# Design review: a minibinder for the copper chaperone PCu(A)C

The target is the copper chaperone PCu(A)C from Actinomycetes.

Target sequence: MAVPVTTDITPVEKSYWIRWLPNALPAAGYVTLKNSSGQSFDVSKIKSPDYQSVTIYETVVDEESSKMVKLDKFTIPAEGEFVFTPGKHHLKLEKPTRLLTPGDIAQIIFFLSDGKVFKINMPIRTSPELY

Starting binder: NRVRRRRSRRNGRLYLSINARVKGSLAGRITLREQMDIFKFMAKDADVEIEKEVEFDDDEISLDFTAYIDDKPGSEDLADDIEDVLLMVLRNVR

Here is the predicted structure of the unmutated complex.
Amino acid sequence: MAVPVTTDITPVEKSYWIRWLPNALPAAGYVTLKNSSGQSFDVSKIKSPDYQSVTIYETVVDEESSKMVKLDKFTIPAEGEFVFTPGKHHLKLEKPTRLLTPGDIAQIIFFLSDGKVFKINMPIRTSPELY
Amino acid sequence: NRVRRRRSRRNGRLYLSINARVKGSLAGRITLREQMDIFKFMAKDADVEIEKEVEFDDDEISLDFTAYIDDKPGSEDLADDIEDVLLMVLRNVR
């Protein structure tokens, strides 16, 4: 089966990585997705060969606290971006299919509402890299 | 840079306390706070409660961190893992 790969979505350089936590804890995935087209895309399905479950979370800040709220989908606006970064959104990555540790790479596959996919290999780290 | 680590047991829980002061910037303090927020959220999946406070004063970032872990088989290994990750994060503060 050949699912077409999008040419409309690109990741912002150095914006993508997976925060690793001890094996008992889920990992957090981050990426900024840039849409160069005049069409917006909804994403309600995200899969990975490296994690059995990928779910979308928004960080909601209430004065002195933050709460993480599950979303069923997100939208990448036409000519715009959608941001997964600490304090805004993250992917909750659960039940790895193999042993994953810092230094490894895991693939995340975003299914767009136009029937195409965006695939990305994300480095696994314990903290962000700033270069 | 200074890191103090303590463990104690009380009321069927293992308490892991980490207090750290590291050189850094205001941006580093904000980044560390966001990292601790996600760590706290994810820790709930393993029934670990986390209390934390991140401050910045002069060119120093301070972290006060306590993890409350149910005292059952594997709790020491989980505490070791949490401590190792936290120390690695602190080593990389900017």

All structures and binding effects here are model predictions, so experiments might show something different.

## Both binder helices and the target's Arg19–Pro26 stretch

The mutant with Phe41→Gln and Asp45→Val looks like a far worse binder in the predictions than its parent, the starting design. In the parent's first helix, Phe41 rests against target Tyr57, Met68 and His90, while Asp45 meets target Pro26 and forms a salt bridge with Lys92. The mutant cannot be placed reliably on the target, and losing either the ring or the charge could be responsible.

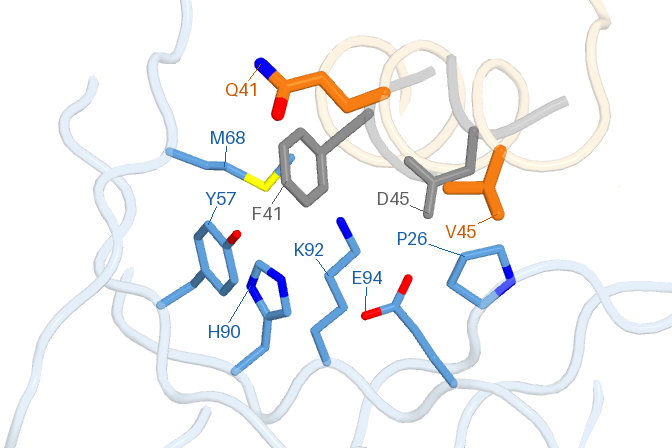
Phe41→Gln and Asp45→Val with target Tyr57, Met68, His90 and Lys92; old side chains are gray, new ones orange and target residues blue. Dashes in these pictures mark polar contacts in a single prediction; only those that persist from model to model count as bonds in the text.

After Asp81→Glu and Met88→Arg in the second helix, the binder is predicted to hold the target far more loosely than the parent does. Asp81 originally touches target Pro22, and Met88 touches target Thr126. No dependable bound structure emerges, and the effects of the two swaps cannot be separated.

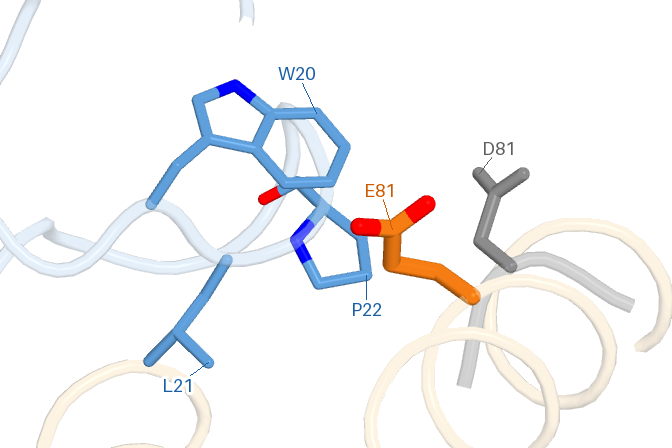
Asp81→Glu, laid onto the parent's pose, with target Trp20, Leu21 and Pro22.

For Ala43→Ile with Val85→Glu, predicted binding worsens. Ile43, on the first helix, presses against target Leu25, which alanine only grazes. Position 85 exchanges packing against target Trp20 and Pro22 for a salt bridge to Arg19 and contact with Leu21. Putting a charge beside that nonpolar patch may cost more than the bridge repays, though this mutant does not isolate the cause.

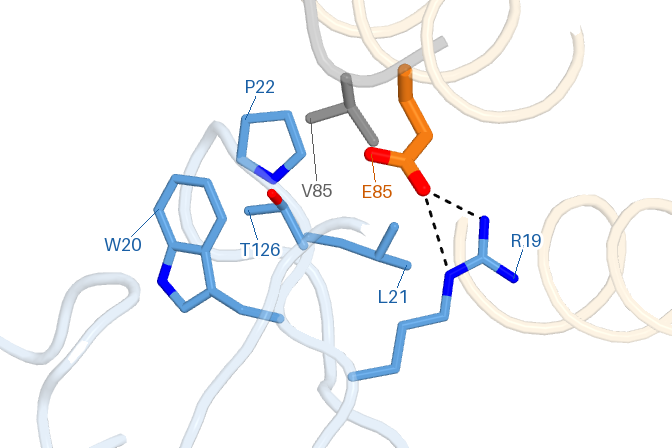
Val85→Glu with target Arg19, Trp20, Leu21 and Pro22.

## The target's Tyr57–Met68–His90 patch and Pro22

With Phe41→Asp introduced, predicted affinity falls sharply. The ring that lies across target Tyr57, Met68 and His90 gives way to a short, charged group, and the model finds no convincing complex. A carboxylate is costly to strip of water and probably covers this patch poorly.

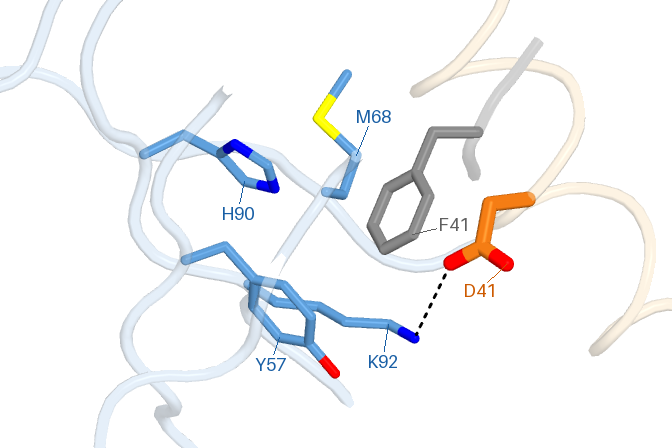
Phe41→Asp with target Tyr57, Met68, His90 and Lys92.

Phe41→Tyr, placed in the parent, shifts computed binding very unfavorably. The ring that meets target Tyr57, Met68 and His90 remains, yet the binder's placement becomes uncertain. The added hydroxyl may lack room or a hydrogen-bond partner.

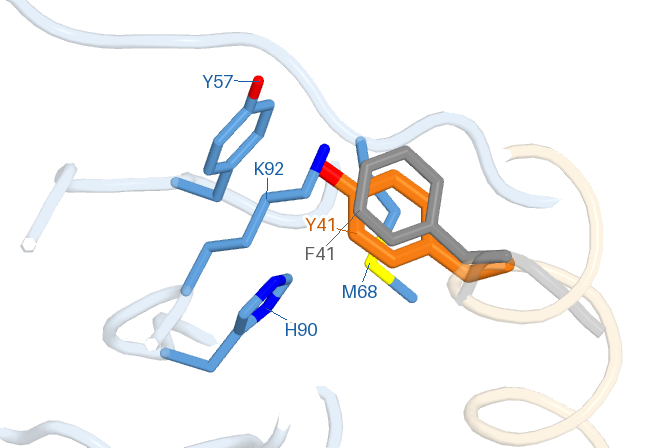
Phe41→Tyr, laid onto the parent's pose, with target Tyr57, Met68 and His90.

The Asp81→Pro mutant is predicted to be a much worse binder than the parent. Asp81 lies against target Pro22, and the mutant gives no trustworthy contacts to compare. Proline lacks a backbone amide hydrogen and may distort the second helix.

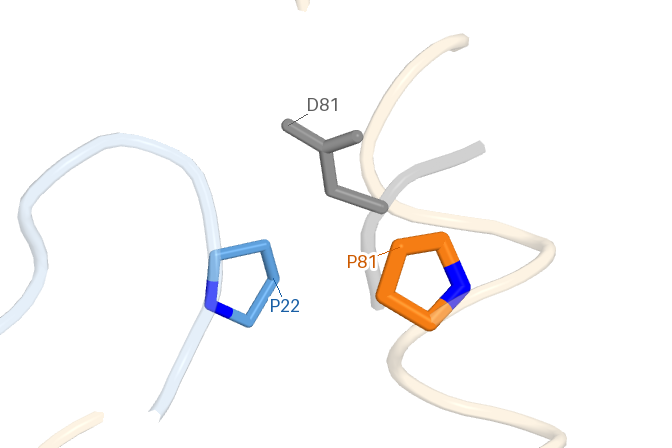
Asp81→Pro with target Pro22.

After Phe41→Leu, the binder is expected to grip the target far more loosely than the parent does. Its bound position is unresolved. Leucine is nonpolar but smaller and not flat, which suggests that hydrophobicity alone does not satisfy target Tyr57, Met68 and His90.

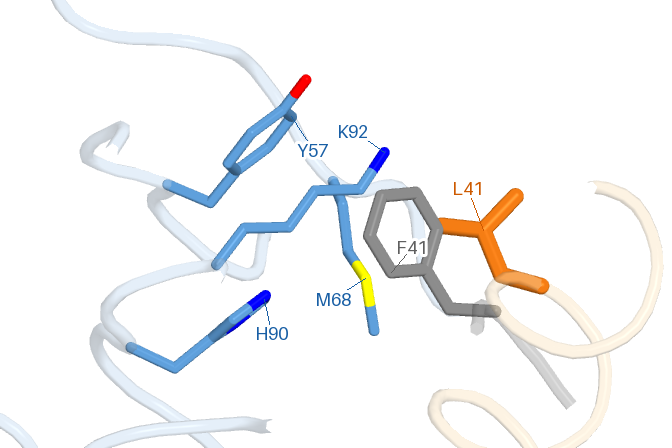
Phe41→Leu with target Tyr57, Met68, His90 and Lys92.

## The target loops around Pro128 and Pro22

For Thr31→Glu, predicted binding improves greatly. Threonine, on the first helix, hardly reaches target Pro128, whereas the longer glutamate settles against it. Binder Ala43 also draws closer to target Leu25. Better reach plausibly helps, as may attraction to the target's nearby Arg19. This mutant becomes the parent.

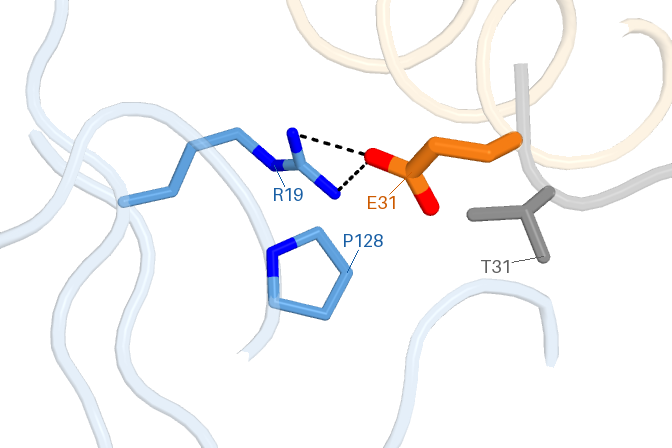
Thr31→Glu with target Arg19 and Pro128.

With Val85→Tyr introduced, predicted affinity rises. Valine contacts target Trp20 and Pro22, while tyrosine lies against Leu21 and Pro22, and binder Met42 gains contact with target Leu25. A broad ring probably covers this nonpolar loop better. The swap joins Glu31 in the parent.

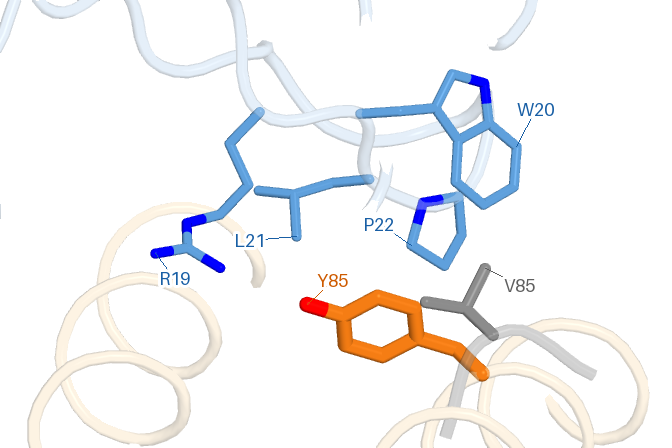
Val85→Tyr with target Arg19, Trp20, Leu21 and Pro22.

## The target's strands and Leu25 loop

Met42→Tyr and Met88→His, placed together in the parent, shift modelled binding unfavorably. On the first helix, Tyr42 gains a hydrogen bond to target His90 but gives up methionine's contacts with Leu25 and Ala28. Binder Ile38 also loses target Ala28, and binder Phe41 loses target His90. His88 keeps its contact with target Thr126 and adds a hydrogen bond. The rigid tyrosine may disturb its neighbors, but either swap could contribute.

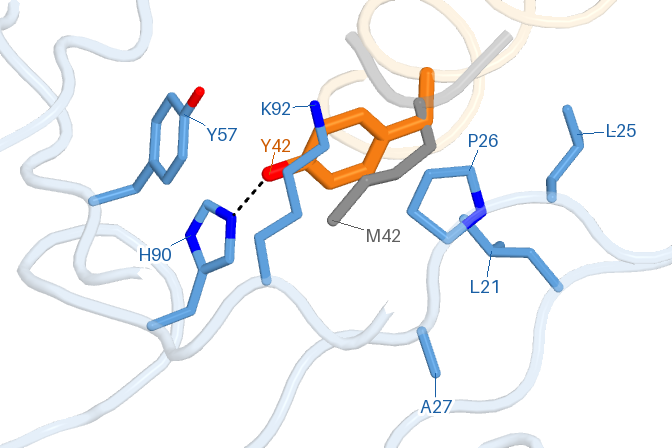
Met42→Tyr with target Leu21, Leu25, Pro26, His90 and Lys92.

The Ala43→Gln mutant looks like a far worse binder than the parent in the model. Glutamine makes fuller contact with target Leu25, but binder Met42 loses that residue, and binder Asp45 loses both target Pro26 and its salt bridge to Lys92. A polar amide against leucine may unsettle this part of the helix, outweighing contacts gained elsewhere.

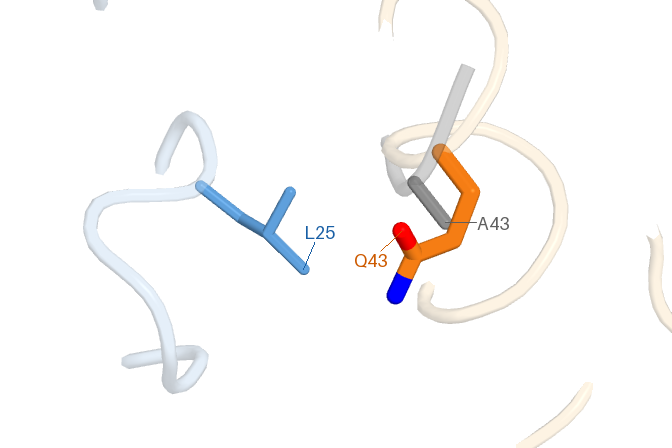
Ala43→Gln with target Leu25.

After Phe41→Ile, the binder is predicted to hold on more loosely than the parent. Isoleucine keeps target Met68 but loses Tyr57 and His90, and binder Ile38 slips off Met68. The branched side chain apparently cannot span the patch as phenylalanine does.

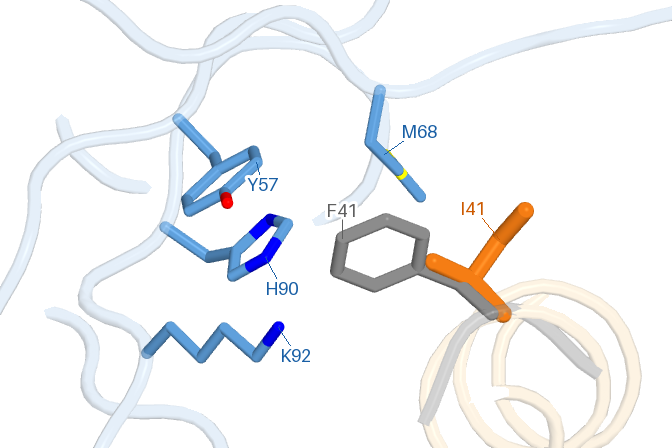
Phe41→Ile with target Tyr57, Met68, His90 and Lys92.

For Ala43→Ile alone, predicted binding holds about level. Isoleucine leans on target Leu25 as binder Met42 loses it, and new contacts to target Asn23 and Thr126 bring no clear benefit. The salt bridge from binder Asp45 survives, which may explain why isoleucine fares better than glutamine. The parent keeps Ala43.

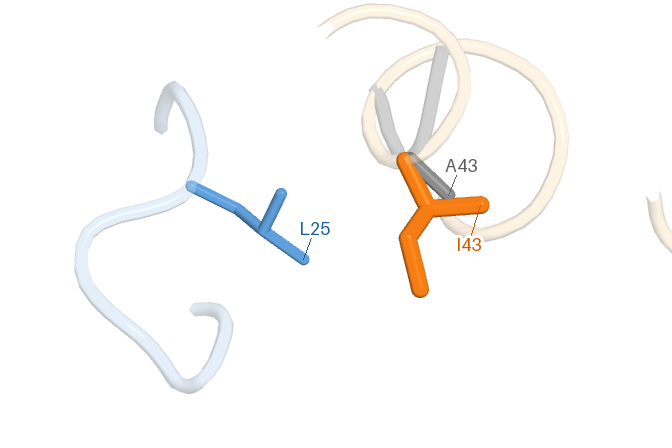
Ala43→Ile with target Leu25.

## Contacts with target Pro86, Leu25 and Thr126

With Glu34→Ile introduced, computed affinity stays about the same. Both side chains reach from the first helix to target Pro86, so the contact seems not to need a charge. Elsewhere the binder gains contacts with target Asn23, while its Met42 loses target Leu25. The swap is not carried forward.

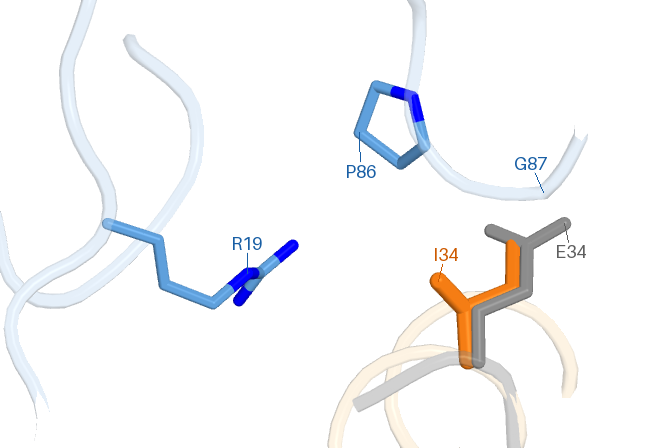
Glu34→Ile with target Arg19, Pro86 and Gly87.

Glu34→Asp and Phe39→Leu, placed together in the parent, shift predicted binding favorably. Asp34 still meets target Pro86. Further along the same helix, Phe39 sits against target Pro22 and Leu25, whereas Leu39 only brushes Leu21 and Leu25. These contacts do not explain the gain, and neither swap can be credited alone. Both enter the parent.

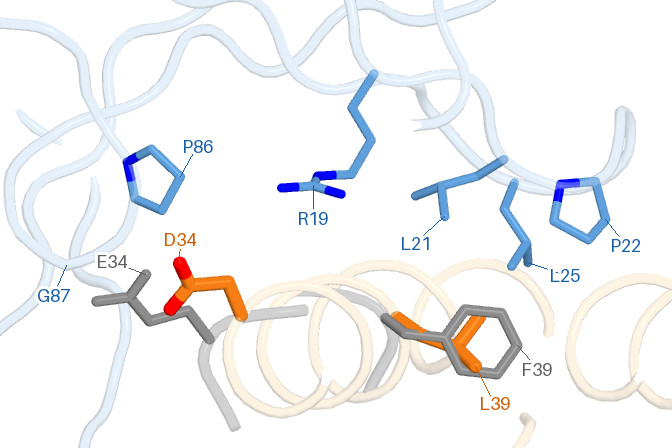
Glu34→Asp and Phe39→Leu with target Leu21, Pro22, Leu25 and Pro86.

The mutant with Leu39→Lys and Met88→Tyr is predicted to bind far worse than the parent. No credible complex results. Lysine would bring a charge near target Leu21 and Leu25, and tyrosine would put a rigid ring where methionine meets target Thr126. Either could be the problem.

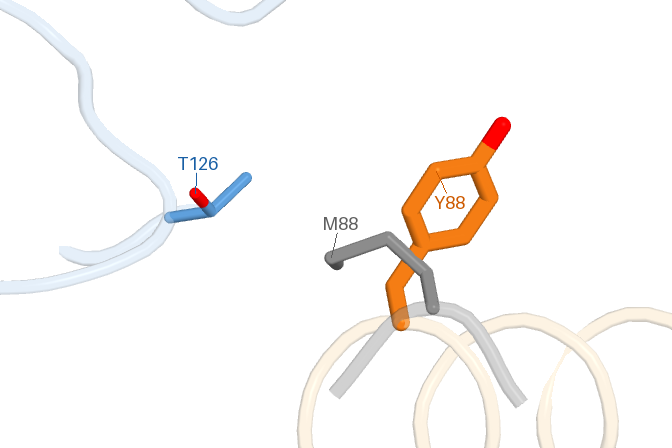
Met88→Tyr, laid onto the parent's pose, with target Thr126.

## The whole interface

The best design carries Thr31→Glu, Glu34→Asp, Phe39→Leu and Val85→Tyr. It is predicted to bind far better than the start, with a confidently modelled interface.

Final binder: NRVRRRRSRRNGRLYLSINARVKGSLAGRIELRDQMDILKFMAKDADVEIEKEVEFDDDEISLDFTAYIDDKPGSEDLADDIEDYLLMVLRNVR

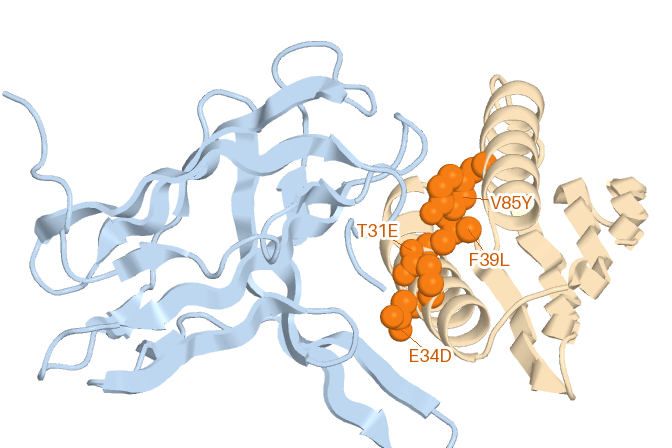
The final complex, with the target pale blue, the binder pale orange and side chains that differ from the start as orange spheres.

The predictions favor a nonpolar face on the binder's first helix. Ile38, Phe41 and Met42 together cover target Leu21, Pro26, Ala28, Tyr57, Met68 and His90. Phenylalanine at 41 has the strongest support, since aspartate, tyrosine, leucine and isoleucine each do worse.

Acidic residues flank this face. In the final model, binder Glu31 pairs with target Arg19 and rests against Pro128 and Tyr131, while binder Asp45, never swapped alone, pairs with target Lys92. On the second helix, the predictions favor tyrosine at 85, over target Trp20, Leu21 and Pro22.

Binder position 34 accepts acidic or nonpolar side chains, with aspartate favored in combination with Leu39. Position 43 accepts alanine or isoleucine. The predictions argue against glutamine at 43 and proline at 81. On the weaker evidence of paired swaps, they also discourage lysine at 39, glutamate at 81 or 85, and replacing Met42 or Met88.